# Shaping an antibody interface on a zebrafish Ig-like domain

The surface this antibody Fv covers is a patch of β-strands and an adjoining loop on the Ig-like domain of zebrafish leucine-rich repeat and fibronectin type III domain-containing protein 1-like protein. The strands expose isoleucines and threonines, while the loop presents a glycine, an arginine and a leucine in a row. All structures and binding outcomes here come from computation, not measurement.

Target: PPVITRKSPKTFAMEGQPTSLKCKANGDPDPDVHWISPEGRLIANTSRTLSFSNGSLEINITSLKDTGIFTCIASNAAGESTGTVELVVS

Starting Fv: VH: QVQLVQSGAEVKKPGSSVKVSCKSSGGGIEDYAYSWVRQAPGQGLDWMGGILDGLGLKAYAQKFQGRVTISADIFSNTAYMELNSLTSEDTAVYFCARNLFTRGGYAMDVWGQGTTVTVSS VL: QSALTQPPAVSGTPGQRVTISCSGSDSNIGSNGVNWYQQFPGTAPKLLIYSNNQRPSVVPDRFSGSKSGTSASLAISGLQSEDEAEYYCAALDSNSKSEVFGGGTQLTVL

Predicted structure:
């Protein structure tokens, strides 16, 4: 099963600027990483947000509403693991 | 505000199955994790399992493994829980709930109204 | 048998502060966040506290949560008659991969 080995510390960002959150996981098979917003919604790839399988979440234009606790999910056929990353936007 | 509306009360015989539905008014059933929790009369809360359909993830509590199936239908925005081989000990109110994820866990912040299932001969 | 242990009942008088304890193990409360739920008779539970001490915006700030080791506590200050309800703690148990609940605590407001 996947193990989250490293993730972003509490991150501070400015409204209107890009922000990157990271969540690295190891496992066999190599896990995919997905992100869940502070409201609990699975984050889809859009022009504003890009979720990469390597564990990077890129927010191209950060909003005050992005403030909160994001959850990363690392999963493969053997199972899943989760971690949290706090983002504070000003 | 999102609401979870569950199917109506059911009376079942031992050995039969029940399938409870949970419809989300907010759409996007595949985008959130959902849990099923039951409560026998006068008893506490008992987590049965959950689903995050958009990632194909399901989990079942060990005590229900093999008897419970949890699913979702994106076109109707409805989650389902089916429990097989019913006995009188399955008489309970069955709740669905939408999860926030927490560090290593589930926080159930929106709950359906509950569905009473009575199993009797 | 509940994986998390709560007292079956607590009581208080209006205006006082009460606490409800929740005891678990390394695999649940010790490793994972604790959630608290309020339930009135005949209704669904309501989330009060998540992630040990986070409060949804609709929940009054007189409700607070804390965690130490394998134990957690819900505190209710300024006790009101409408706080009379059943309270449950919950946490993910990493061994069973399941959310586990306490047995519930009935709060009576005298």

Numbering is sequential along each chain, with no antibody scheme applied. At the start, VH D31 forms a salt bridge with target R41 and a backbone-to-backbone hydrogen bond with target L42. VH Y32 lies against target G40 and R41, VH L55 against target H34, L42 and I73, and VH F101 against target I36, T71 and I73. Each mutant is built from and compared with the parent, the best design up to that point.

## The heavy-chain loops across the strands

The first mutant combines VH R103Y with VL E99L, and its predicted affinity is lower. In the parent, VH R103 only grazes target T84, and VL E99 has no stable contact. The mutant cannot be placed reliably, so the contacts leave the loss unexplained. The starting design remains the parent.

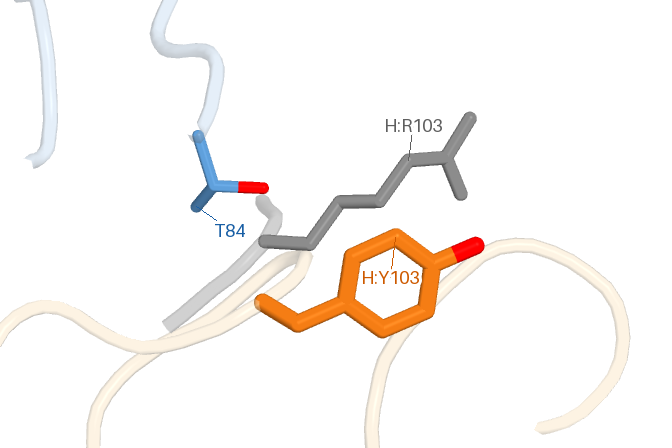
VH R103Y near target T84, with the old side chain in gray, the new one in orange and the target in blue. In every panel, a dashed line is a polar contact in that particular model; some don't hold up in repeat predictions, and the text doesn't count them.

VH Y32E with VH L55M scores below the parent and is dropped. Its binding pose is uncertain. Replacing the ring against target G40 and R41 with a carboxylate may cost packing, despite the arginine's positive charge, and flexible methionine may fit less snugly among target H34, L42 and I73.

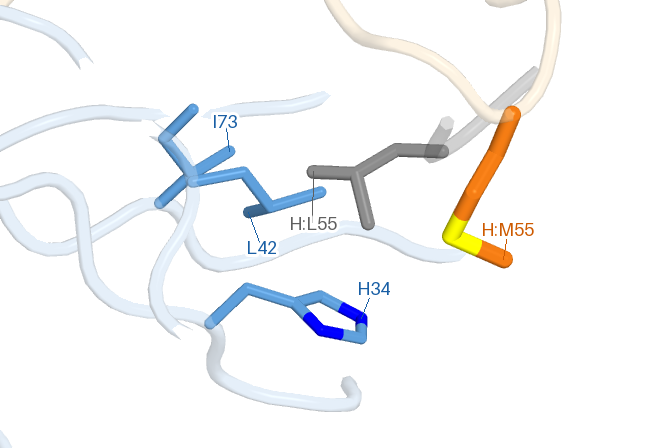
VH L55M, laid onto the parent's pose, with target H34, L42 and I73.

With VH F101Y and VH R103H, predicted affinity increases. VH Y101 still covers target I36 and T71, though it loses I73 in this model. VH H103 rests against target I69 and hydrogen-bonds to target T84, which the arginine hardly reached. A compact side chain plausibly settles better onto these strands, but neither edit is tested alone. This mutant becomes the parent.

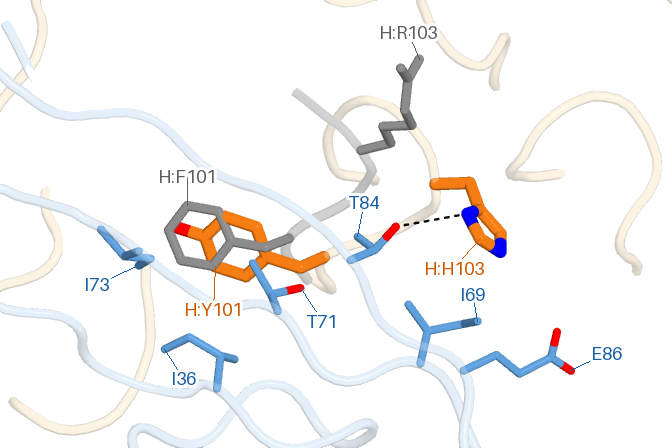
VH F101Y and VH R103H with target I36, I69, T71, I73, T84 and E86.

## CDR-H1 and the loop around target R41

VH D31Y with VL Q54K is predicted to be neutral. VH Y31 trades the salt bridge for packing against target R41 and L42, keeping the backbone hydrogen bond. VL K54 reaches target I69, where the glutamine had no lasting contact. Hydrogen bonds also appear from VH Y32 to target R41 and, through backbone, between VH Y101 and target T71. These gains may only offset the lost charge pair, and the parent stays.

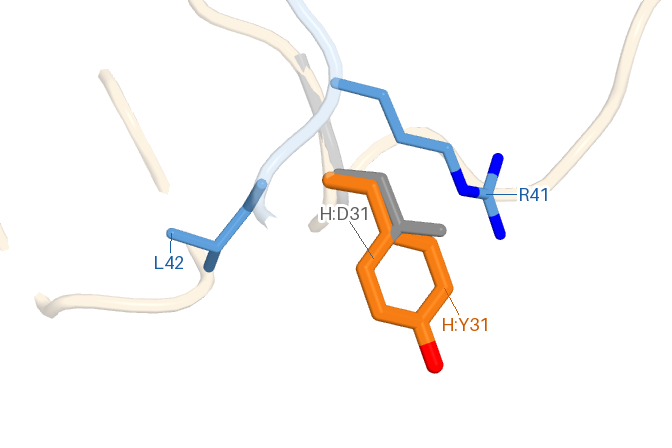
VH D31Y beside target R41 and L42.

Pairing VH D31W with VH L100Y is computed to be unfavorable. The tryptophan keeps the backbone bond and spreads over target R41, L42 and A44, but cannot form the salt bridge. VH Y100 presses against target E39, whereas the leucine only brushed target P38 and E39. Two bulkier residues may be more than this loop accommodates, and neither is kept.

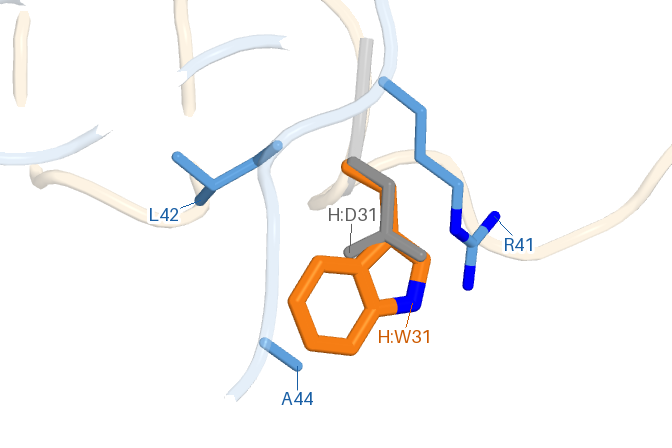
VH D31W with target R41, L42 and A44.

VH D31Y with VH Y101F scores about level with the parent, which is retained. VH Y31 again exchanges the salt bridge for packing on target L42, while VH F101 regains target I73 alongside I36 and T71. Either ring seems workable at VH 101 here, unless the two edits cancel.

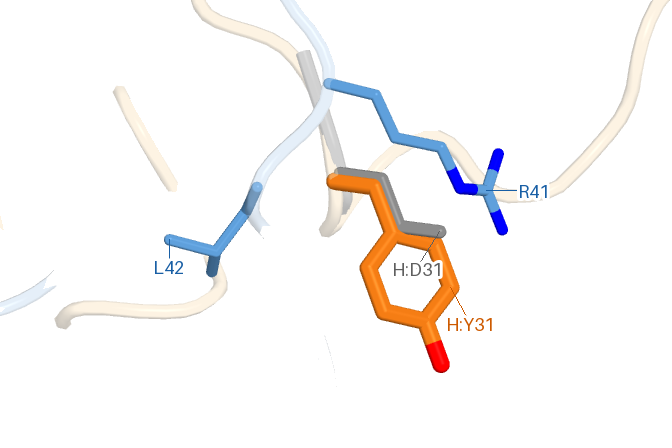
VH D31Y and target residues R41 and L42.

The combination of VH Y32F and VH Y106K is predicted to be beneficial. VH F32 lies on target G40 and R41 just as the tyrosine did, so that packing needs no hydroxyl. Neither residue at VH 106 makes a persistent target contact. The contacts therefore do not explain the gain, and both edits go forward in the new parent.

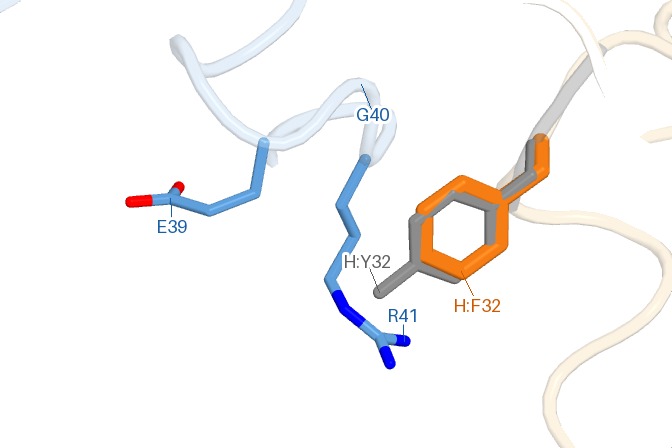
VH Y32F with target E39, G40 and R41.

Predicted affinity is essentially unchanged by VH E30F with VH D31Y. VH 30 loses its faint contact with target L42, and VH Y31 packs against target R41 and L42 with the backbone bond intact. All three mutants containing VH D31Y come out level, suggesting that its packing roughly substitutes for the salt bridge. The parent keeps both acidic residues.

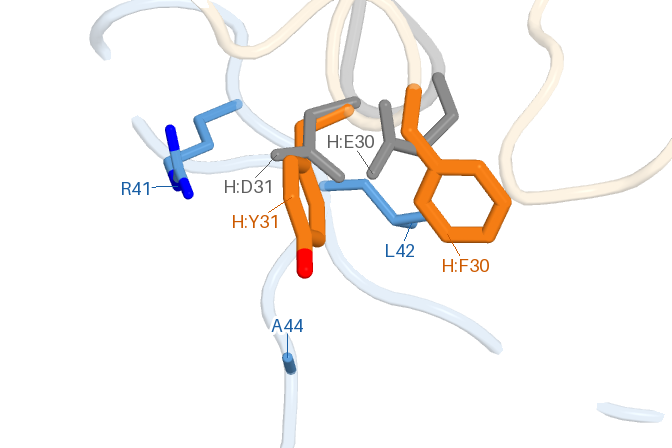
VH E30F and VH D31Y near target R41, L42 and A44.

## CDR-H2 and CDR-H1 around target L42

VH G54N with VH L55F scores far below the parent and is discarded. In the parent, VH G54 skims target L42, and VH L55 nestles among target H34, L42 and I73. No dependable pose emerges for the mutant. Added bulk could crowd this junction of strands and loop, or CDR-H2 may rely on glycine's backbone freedom.

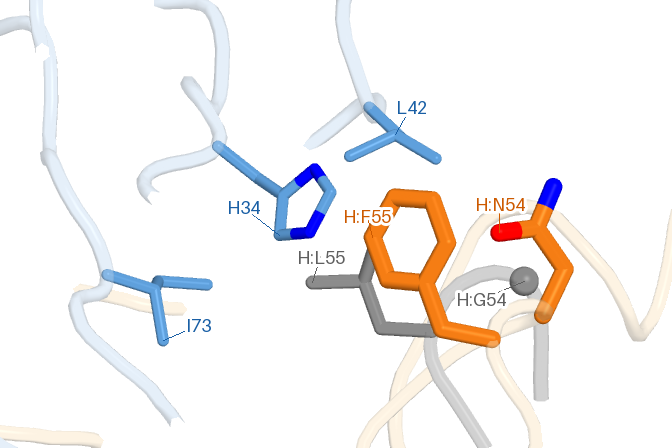
VH G54N and VH L55F with target H34, L42 and I73.

For VH D31G with VH F32L, predicted affinity decreases sharply. The model no longer settles on a binding mode. Glycine offers target R41 neither a charge partner nor side-chain packing, and it may loosen the backbone that bonds to target L42. Leucine lacks the flat face that covered target G40 and R41. Either loss could be responsible, and the parent stands.

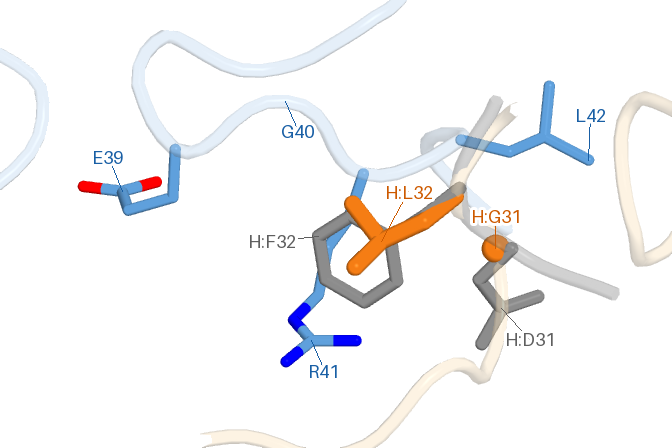
VH D31G and VH F32L beside target E39, G40, R41 and L42.

VH F32Y with VH L57I is computed to be neutral. The restored tyrosine covers the same target G40 and R41. VH I57 sits against target E80, where the leucine made only glancing contact with target I73, S75 and E80. That closer contact might mask a cost of the hydroxyl, or both edits may matter little. Neither is adopted.

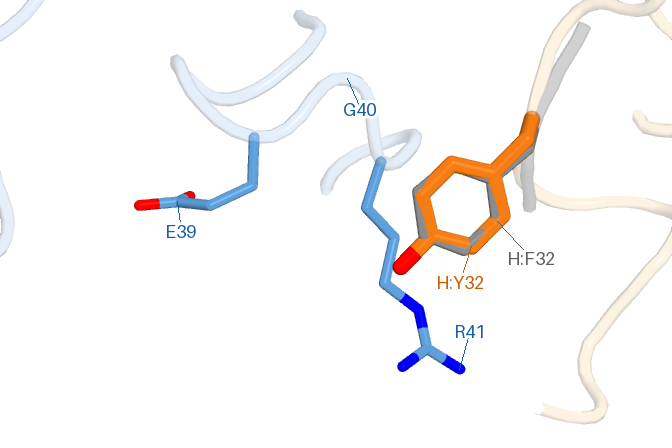
VH F32Y with target E39, G40 and R41.

## The strand surface around target I73

VH L100F with VH Y101F is predicted to be strongly deleterious. In the current parent, VH Y101 reaches target I73 as well as I36 and T71, and phenylalanine keeps those contacts. VH F100 loses the leucine's light touch on target P38 and E39, a small change for so large a drop. Both mutants with a ring at VH 100 fare worse, so leucine may help shape CDR-H3, though neither isolates that edit. The parent is unchanged.

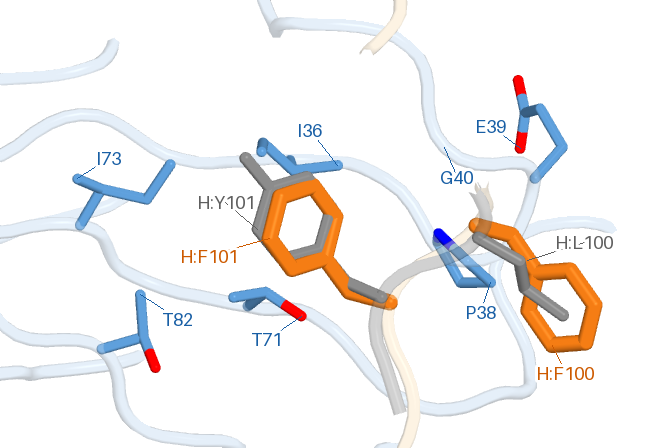
VH L100F and VH Y101F with target I36, P38, E39, G40, T71, I73 and T82.

Predicted affinity is lower when VH F32Y accompanies VH Y101F. Both rings keep their partners: target G40 and R41 for VH 32, and target I36, T71 and I73 for VH 101. The contacts offer no explanation, and each edit has also appeared in a neutral mutant, so the effect of the hydroxyls may depend on context. VH F32 and Y101 stay.

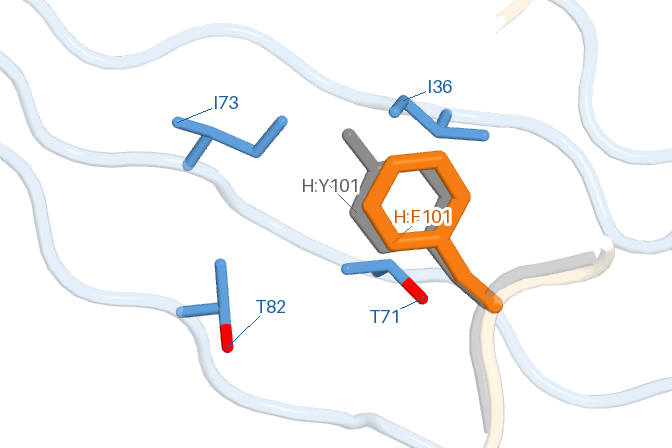
VH Y101F among target I36, T71, I73 and T82.

VH G54S with VH Y101L is computed to be highly unfavorable and is set aside. Its placement on the target is unreliable. Leucine probably cannot span target I36, T71 and I73 as a ring does. However, this is also the second large drop involving the loss of VH G54 beside target L42, so the serine may contribute.

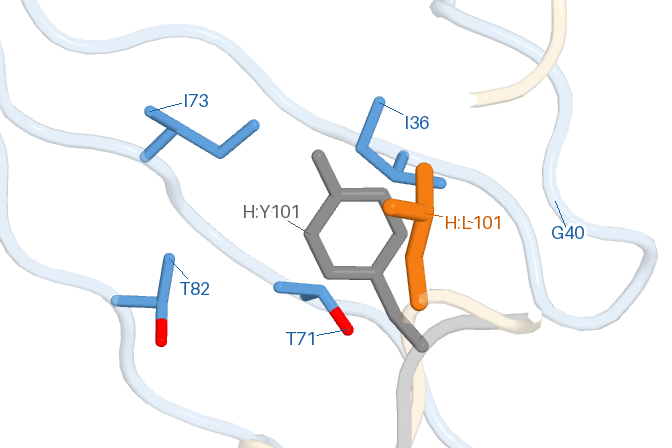
VH Y101L, laid onto the parent's pose, with target I36, G40, T71, I73 and T82.

VH L55I with VH H103P scores above the parent. Isoleucine retains target H34, L42 and I73 with the same volume but different branching. Proline gives up the histidine's contact with target I69 and its hydrogen bond to target T84, packing against T84 instead. VH Y101 also gains target T82. Proline may hold CDR-H3 in a suitable shape, or isoleucine may fit its site better. Both edits are kept.

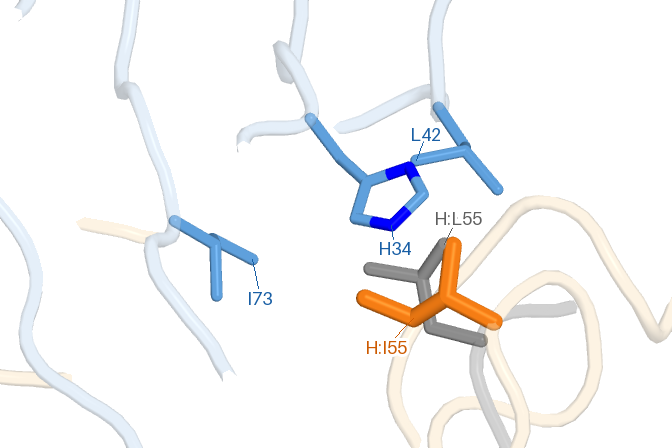
VH L55I with target H34, L42 and I73.

## The whole interface

This last mutant is the best design overall, carrying VH Y32F, L55I, F101Y, R103P and Y106K with VL unchanged. Its predicted affinity is far higher than that of the starting Fv, although confidence in the modelled interface is moderate.

Final Fv: VH: QVQLVQSGAEVKKPGSSVKVSCKSSGGGIEDFAYSWVRQAPGQGLDWMGGILDGIGLKAYAQKFQGRVTISADIFSNTAYMELNSLTSEDTAVYFCARNLYTPGGKAMDVWGQGTTVTVSS VL: QSALTQPPAVSGTPGQRVTISCSGSDSNIGSNGVNWYQQFPGTAPKLLIYSNNQRPSVVPDRFSGSKSGTSASLAISGLQSEDEAEYYCAALDSNSKSEVFGGGTQLTVL

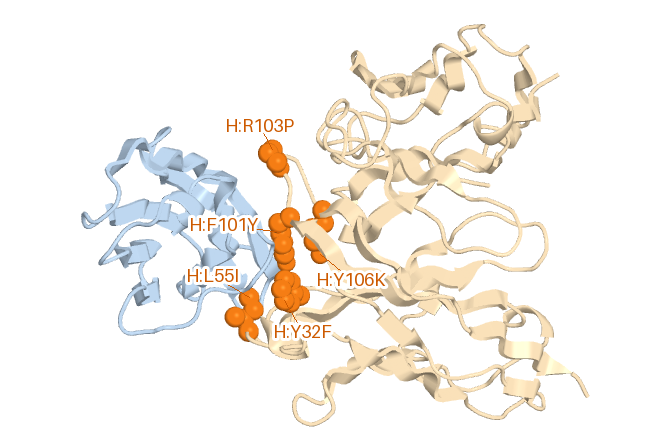
The final complex, with the target in pale blue, the binder in pale orange and side chains that differ from the start as orange spheres.

The predictions favor an interface carried by VH. On the target's loop, they prefer an aromatic ring at VH 32 over target G40 and R41, with phenylalanine in the best design. VH 31 holds the backbone bond to target L42 and engages target R41, either through aspartate's charge or, about equally well, through tyrosine's packing.

On the strands, they favor a branched aliphatic residue at VH 55 against target H34, I73 and the nearby L42, and leucine or isoleucine at VH 57 near target E80. An aromatic at VH 101 covers target I36, T71 and I73, with the final tyrosine also reaching T82. A compact residue at VH 103, such as proline or histidine, suits target T84.

The predictions disfavor mutants that remove the ring at VH 32 or 101, replace VH G54, put methionine or phenylalanine at VH 55, add a ring at VH 100, or place glycine or tryptophan at VH 31. Because every mutant pairs two edits, each of these single-position preferences remains an inference.